Interviewer: Which residue stands out at this site?

Designer: A loop arginine, set among other basic side chains, an isoleucine and a tyrosine on a bacterial cupin type-2 domain-containing protein. Every structure and outcome here is computed, and none has been confirmed by experiment.

Interviewer: The target sequence is: MYNKNSSDGYRSTIEGIKQKILVYGENTLMEELKMKKGTRIPTHQHPQEQTGYLVTGKTRLTINDQVYNCNPGDSWCIPCNAKHANYAIRDSVIIEIFSPVREDLHPDTEYAPFIQSWNR

The starting nanobody, numbered sequentially, is: EVKLVESGGGLVQPGGSLRLSCAASGSISNLLMIGWYRQTPGKQRDLVADITGDGDIDYGDSVKGRFTISRDNTKNTVYLQMNSLKPEDTAVYYCYGLDYDLRDYWGQGTQVTVSS

Here is the predicted structure of the unmutated complex.
Amino acid sequence: MYNKNSSDGYRSTIEGIKQKILVYGENTLMEELKMKKGTRIPTHQHPQEQTGYLVTGKTRLTINDQVYNCNPGDSWCIPCNAKHANYAIRDSVIIEIFSPVREDLHPDTEYAPFIQSWNR
Amino acid sequence: EVKLVESGGGLVQPGGSLRLSCAASGSISNLLMIGWYRQTPGKQRDLVADITGDGDIDYGDSVKGRFTISRDNTKNTVYLQMNSLKPEDTAVYYCYGLDYDLRDYWGQGTQVTVSS
């Protein structure tokens, strides 16, 4: 699969936060998050391992009971089922990768799984 | 708990300068972010400037290049140097703090009026 950059495919289930599925395969799914300053992804967990990379901005990332101040170029790994949250200190762009594929984020899903995933 | 008290507001002519101060009751080095917002009647509070605990600074677009935020951790004080003031800068200026538990702290505000 190959996708060109475009303004299409952004979903927003929390005010000030957009997400877009960039690409996916059999084992991995790549998502872009855009978070306006002052927005928060609340504490949640999921069975998929998640890696992340901060493209621009600044966030306060919590993984279990550890807190990280993320700057552009920083990266992290959230283990399977680890509780995590993220707060946008600045307008931020994040690339996230899940393995295995998060079916609740899959483009063929009619639901708004962003909120559902955070509540799991 | 952090208490924030602003000072330095007043009346100034267009093109003039003012320096605002915000004194904090606790150590500002323990805040995730501290800075300034402003509000005109009937509008939401707009970012003027803020500075994070590690020194990253953000400015509102309308003040960039004219205003400078700074801090003195030994005095637990944050400053806003406002140069080249315009009538559009007339507002109540609030000191704002955010701690690492994401609790907001607001000062009571200080009036800045730019008028001939």

How do they meet?

Designer: That arginine is the target's R90. The binder's CDR2 aspartates D50, D54, D56 and D58 form salt bridges across R90 and the target's K37 and K58. Binder L32 rests on target I89, and binder L98 and L102 on target Y87. Substitutions are always in the binder, and each trial is compared with the reference, the best design so far.

Interviewer: What do T52V and Y100L do?

Designer: They give a predicted gain and become the reference. In CDR2, valine keeps threonine's contact with target K58 and adds target I89. In CDR3, leucine retains the backbone hydrogen bond to target R60 and also packs against it, as binder L32 now does. Closer nonpolar packing may explain the gain, but neither substitution is isolated.

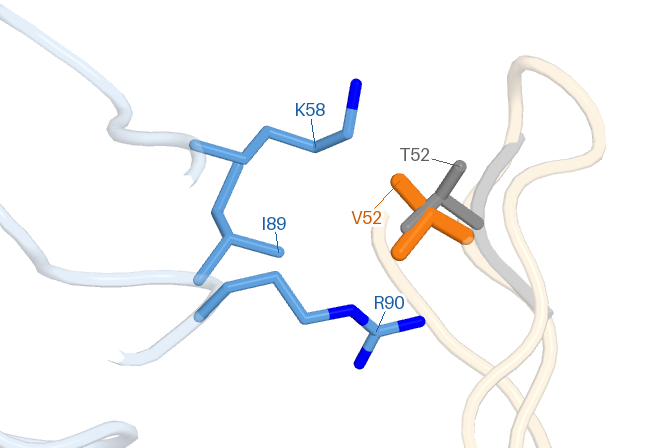
T52V beside target K58, I89 and R90, with the old side chain gray, the new one orange and target residues blue. The close-ups each come from a single predicted structure, whose polar contacts are dashed; only those that persist from model to model count as bonds in the text.

Interviewer: And L32Y with D54I?

Designer: The pair is computed to be highly unfavorable, with no reliable pose. Tyrosine may be too large for the CDR1 leucine's place against target R60 and I89, and isoleucine cannot replace the salt bridge to target K58.

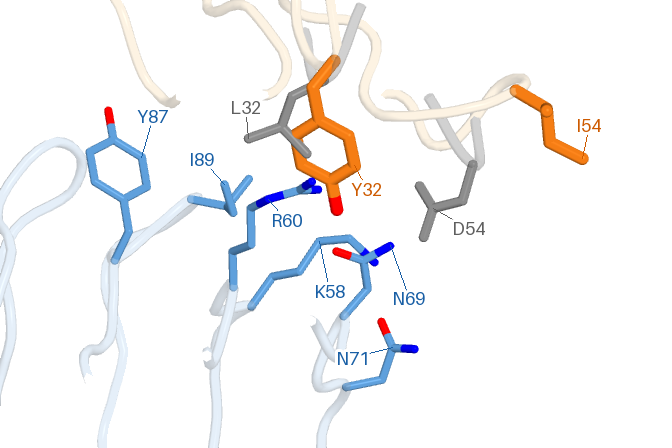
L32Y and D54I with target K58, R60, N69, N71, Y87 and I89.

Interviewer: What about M33E and V52W?

Designer: A large predicted loss, and the placement becomes uncertain. Binder M33 only grazes target K37, I89 and R90. Glutamate might suit that basic neighborhood, but tryptophan could crowd the space valine fills against target K58 and I89.

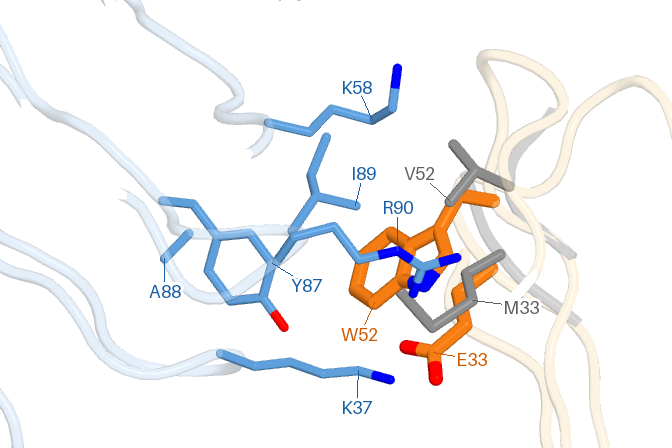
V52W and M33E, laid onto the earlier pose, near target K37, K58, Y87, I89 and R90.

Interviewer: How do M33I and G53S fare?

Designer: Together they are predicted to be advantageous, and both join the reference. Isoleucine lightly touches target Y87 and I89, much as methionine skimmed its neighbors. Binder position 53 has no consistent target contact as glycine or serine, so the contacts leave this gain unexplained.

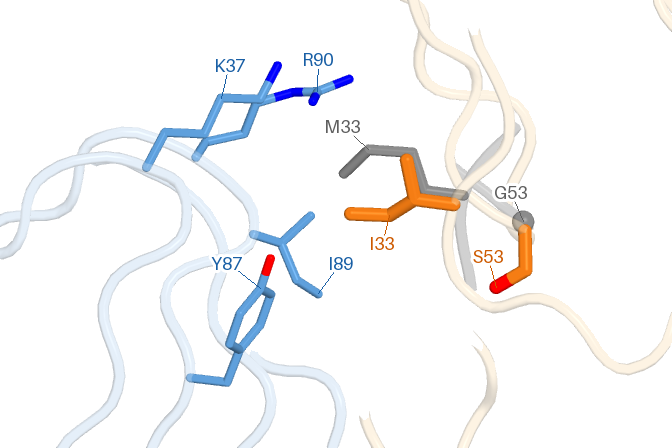
M33I and G53S with target K37, Y87, I89 and R90.

Interviewer: What follows from L32I and V52T?

Designer: They are predicted to be severely damaging. Binder positions 32 and 52 keep target R60 and K58 respectively, but both let go of target I89, although binder I33 now packs there. The reference's backbone hydrogen bond from binder L102 to target R40 also disappears. Shape and nonpolar character around I89 seem to matter.

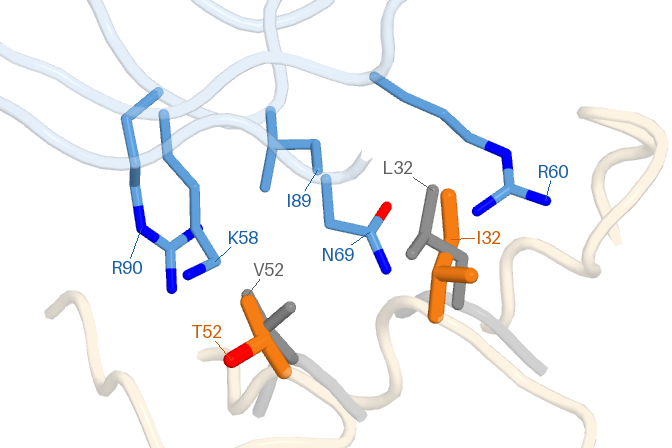
V52T and L32I near target K58, R60, N69, I89 and R90.

Interviewer: And L32N with I57K?

Designer: The predicted loss is large, leaving no dependable pose. Asparagine is a polar replacement for a leucine lying on target R60 and I89. Lysine brings positive charge where binder I57 brushes target R90, which could cause repulsion.

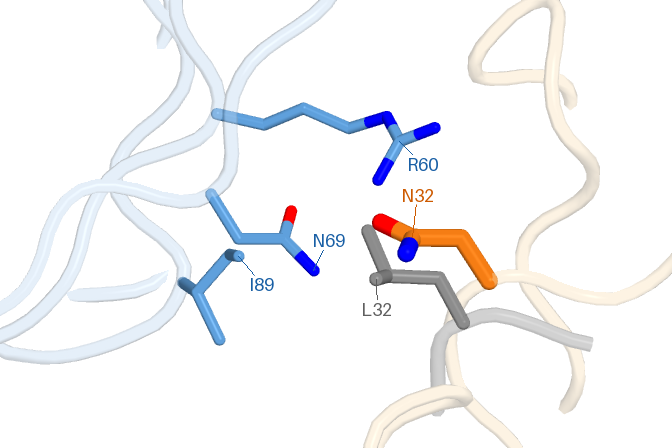
L32N with target R60, N69 and I89.

Interviewer: What happens with D50S and D104W?

Designer: These are computed to be very unfavorable, and the binder finds no convincing position. Serine lacks the charge that bridges target K37 and R90. Tryptophan adds bulk where CDR3's aspartate just reaches target R40. Either could be responsible.

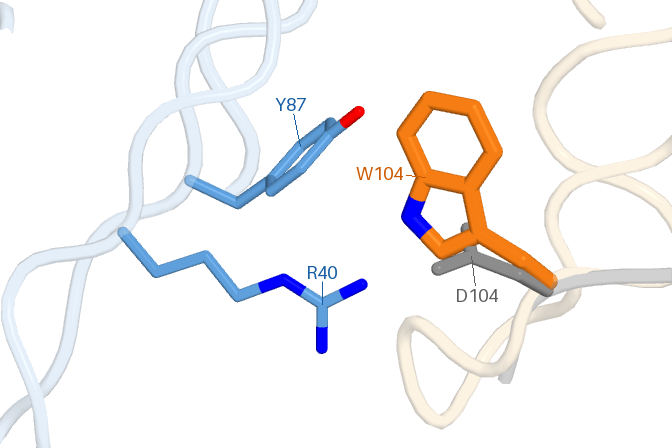
D104W, laid onto the earlier pose, near target R40 and Y87.

Interviewer: How about D54V and Y96L?

Designer: They bring a steep predicted loss and an unresolved pose. Binder Y96 makes only glancing contact with target Y87, whereas binder D54 pairs with target K58. That makes the missing charge the likelier cause, though it is not tested alone.

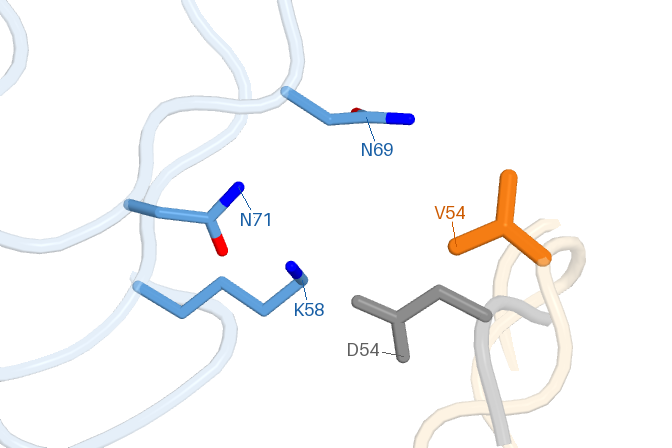
D54V with target K58, N69 and N71.

Interviewer: And L32E with L98W?

Designer: This trial is predicted to be strongly damaging, with no trustworthy pose. Glutamate could complement target R60, but it is a poor partner for target I89. Tryptophan may overfill the place where CDR3's leucine meets target Y87.

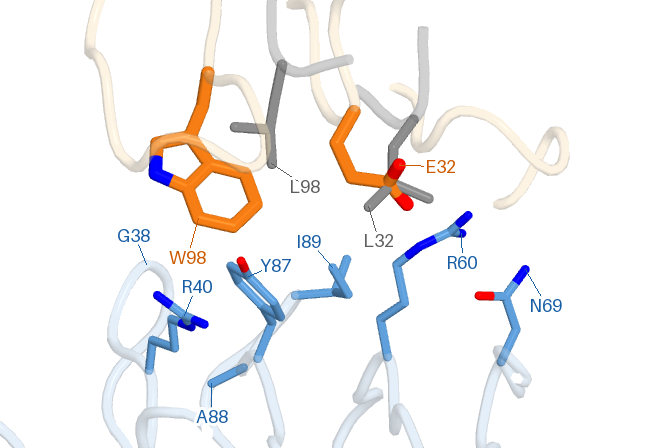
L32E and L98W near target R40, R60, Y87 and I89.

Interviewer: What do D50E and Y96R give?

Designer: A predicted loss. Glutamate keeps the salt bridge to target K37 but loses target R90, while arginine skims target Y87 as tyrosine did. Binder D56 gains a bridge to target K58, but binder D58 loses its bridge to target K37, and binder L102 its bond to target R40. The acid's length may matter along with its charge.

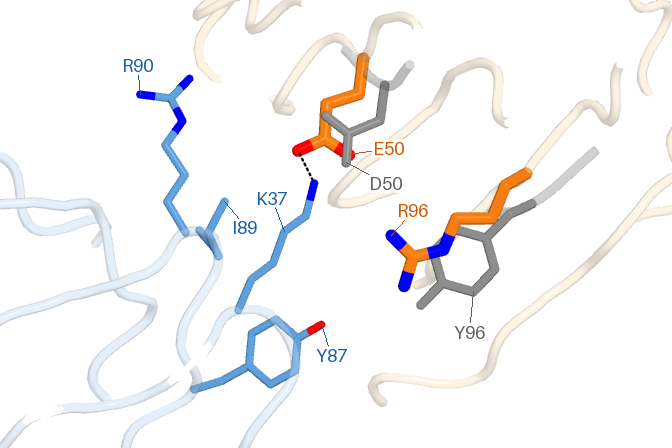
D50E and Y96R with target K37, Y87, I89 and R90.

Interviewer: And D58N with L98T?

Designer: They are computed to be markedly unfavorable. Neutral asparagine still lies against target R90 but has no salt bridge to target K37, and the smaller threonine scarcely reaches target Y87. Binder L100 and L102 lose their backbone bonds to target R60 and R40. New contacts from binder L32, I33 and D56 apparently cannot compensate.

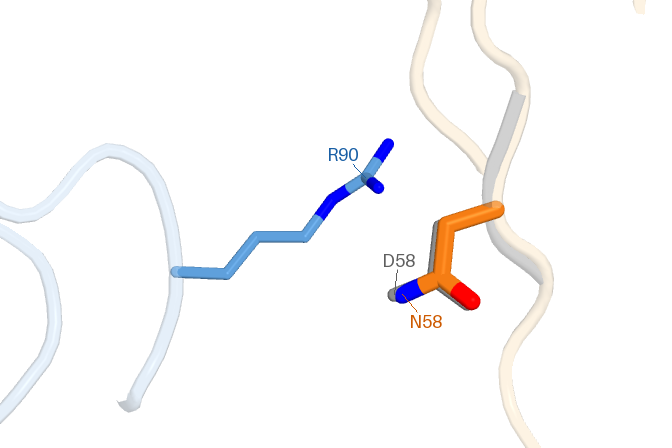
D58N beside target R90, with the old binder laid onto the new pose.

Interviewer: What about D54L and L102E?

Designer: A major predicted loss, without a credible pose. Leucine at 54 removes the charge facing target K58. Glutamate at 102 could in principle keep the backbone bond to target R40, but it probably suits the ring of target Y87 less well than leucine.

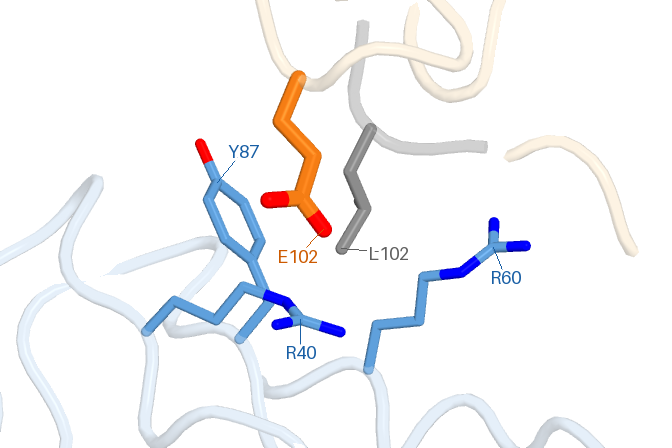
L102E with target R40, R60 and Y87.

Interviewer: How do L32S and L100N turn out?

Designer: The combination is predicted to be very damaging, and no clear pose emerges. Both leucines pack against target R60, with L32 also covering target I89. Polar replacements plausibly give up too much nonpolar surface.

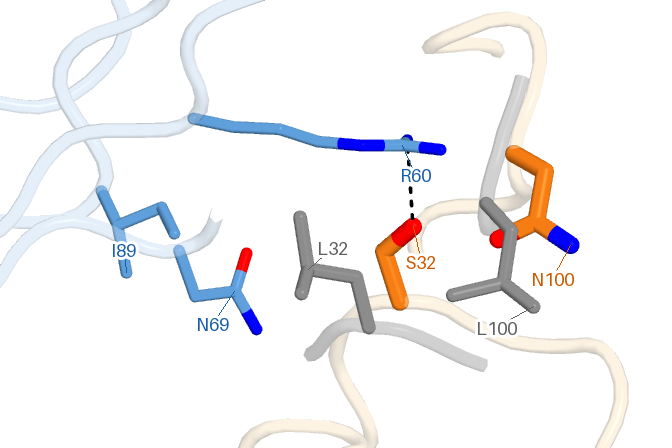
L32S and L100N near target R60, N69 and I89.

Interviewer: And I57T with L98Y?

Designer: The result is a heavy predicted loss. Threonine grazes target R90 like isoleucine, and tyrosine still packs on target Y87, joined by binder L32. However, binder L102 leaves Y87, and the backbone bonds to target R60 and R40 vanish. The larger ring may displace CDR3.

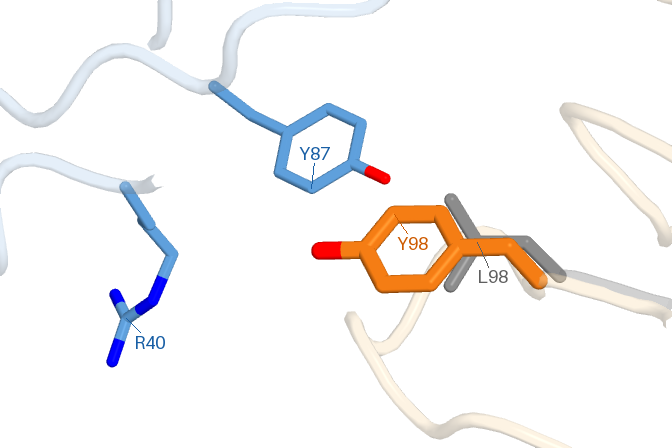
L98Y with target R40 and Y87.

Interviewer: What do D58Y and D104S do?

Designer: They are computed to be deeply unfavorable. Tyrosine stays against target R90 but forfeits the salt bridge to target K37, on which binder L47 now packs. Serine loses the faint contact with target R40. Binder L32 slips off target I89 and both CDR3 backbone bonds go, suggesting disruption across the interface.

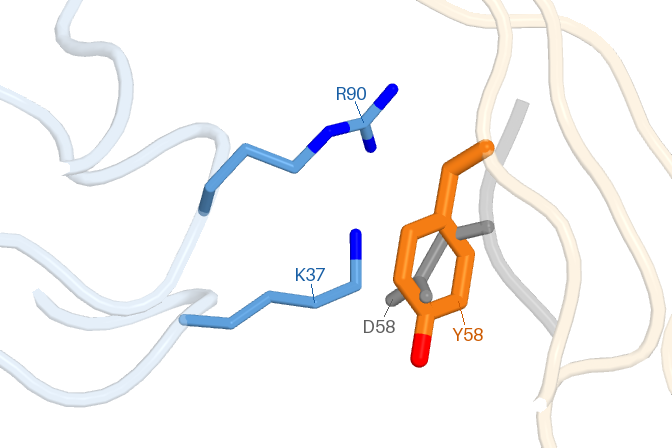
D58Y with target K37 and R90.

Interviewer: And D56H with L98P?

Designer: They produce a large predicted loss, and the pose moves. Histidine packs and hydrogen-bonds with target R90, but lacks aspartate's salt bridge there and its contact with target K58. Proline hardly touches target Y87, which binder L32 now meets, and may also distort CDR3.

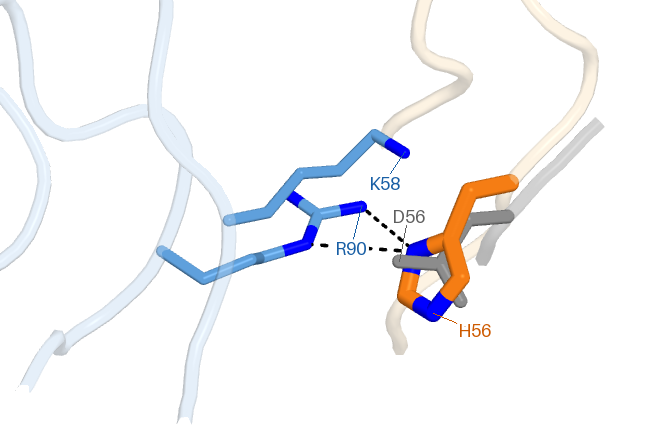
D56H with target K58 and R90.

Interviewer: Which design is best overall?

Designer: The one carrying M33I, T52V, G53S and Y100L, a large predicted gain over the start with a confidently modelled interface.

Its sequence is: EVKLVESGGGLVQPGGSLRLSCAASGSISNLLIIGWYRQTPGKQRDLVADIVSDGDIDYGDSVKGRFTISRDNTKNTVYLQMNSLKPEDTAVYYCYGLDLDLRDYWGQGTQVTVSS

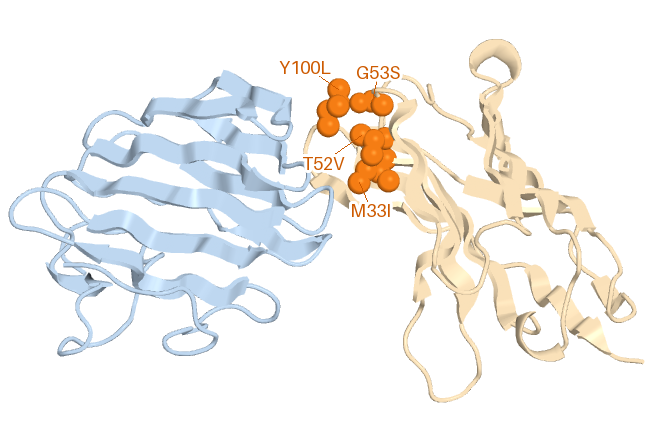
The final complex, with the target pale blue, the binder pale orange and side chains that differ from the start as orange spheres.

Interviewer: What does this target want from a binder?

Designer: The predictions favor aspartates at binder positions 50, 54, 56 and 58, facing target K37, K58 and R90. They favor binder L32 and V52 around target I89, L100 against target R60, and L98 and L102 on target Y87, with CDR3's backbone bonded to target R60 and R40. Binder I33 and S53 accompany a gain for unclear reasons. Because substitutions come in pairs, individual roles remain inferences, but the pattern argues against neutralizing or lengthening the acids, and against making the packing residues polar, bulky or differently branched.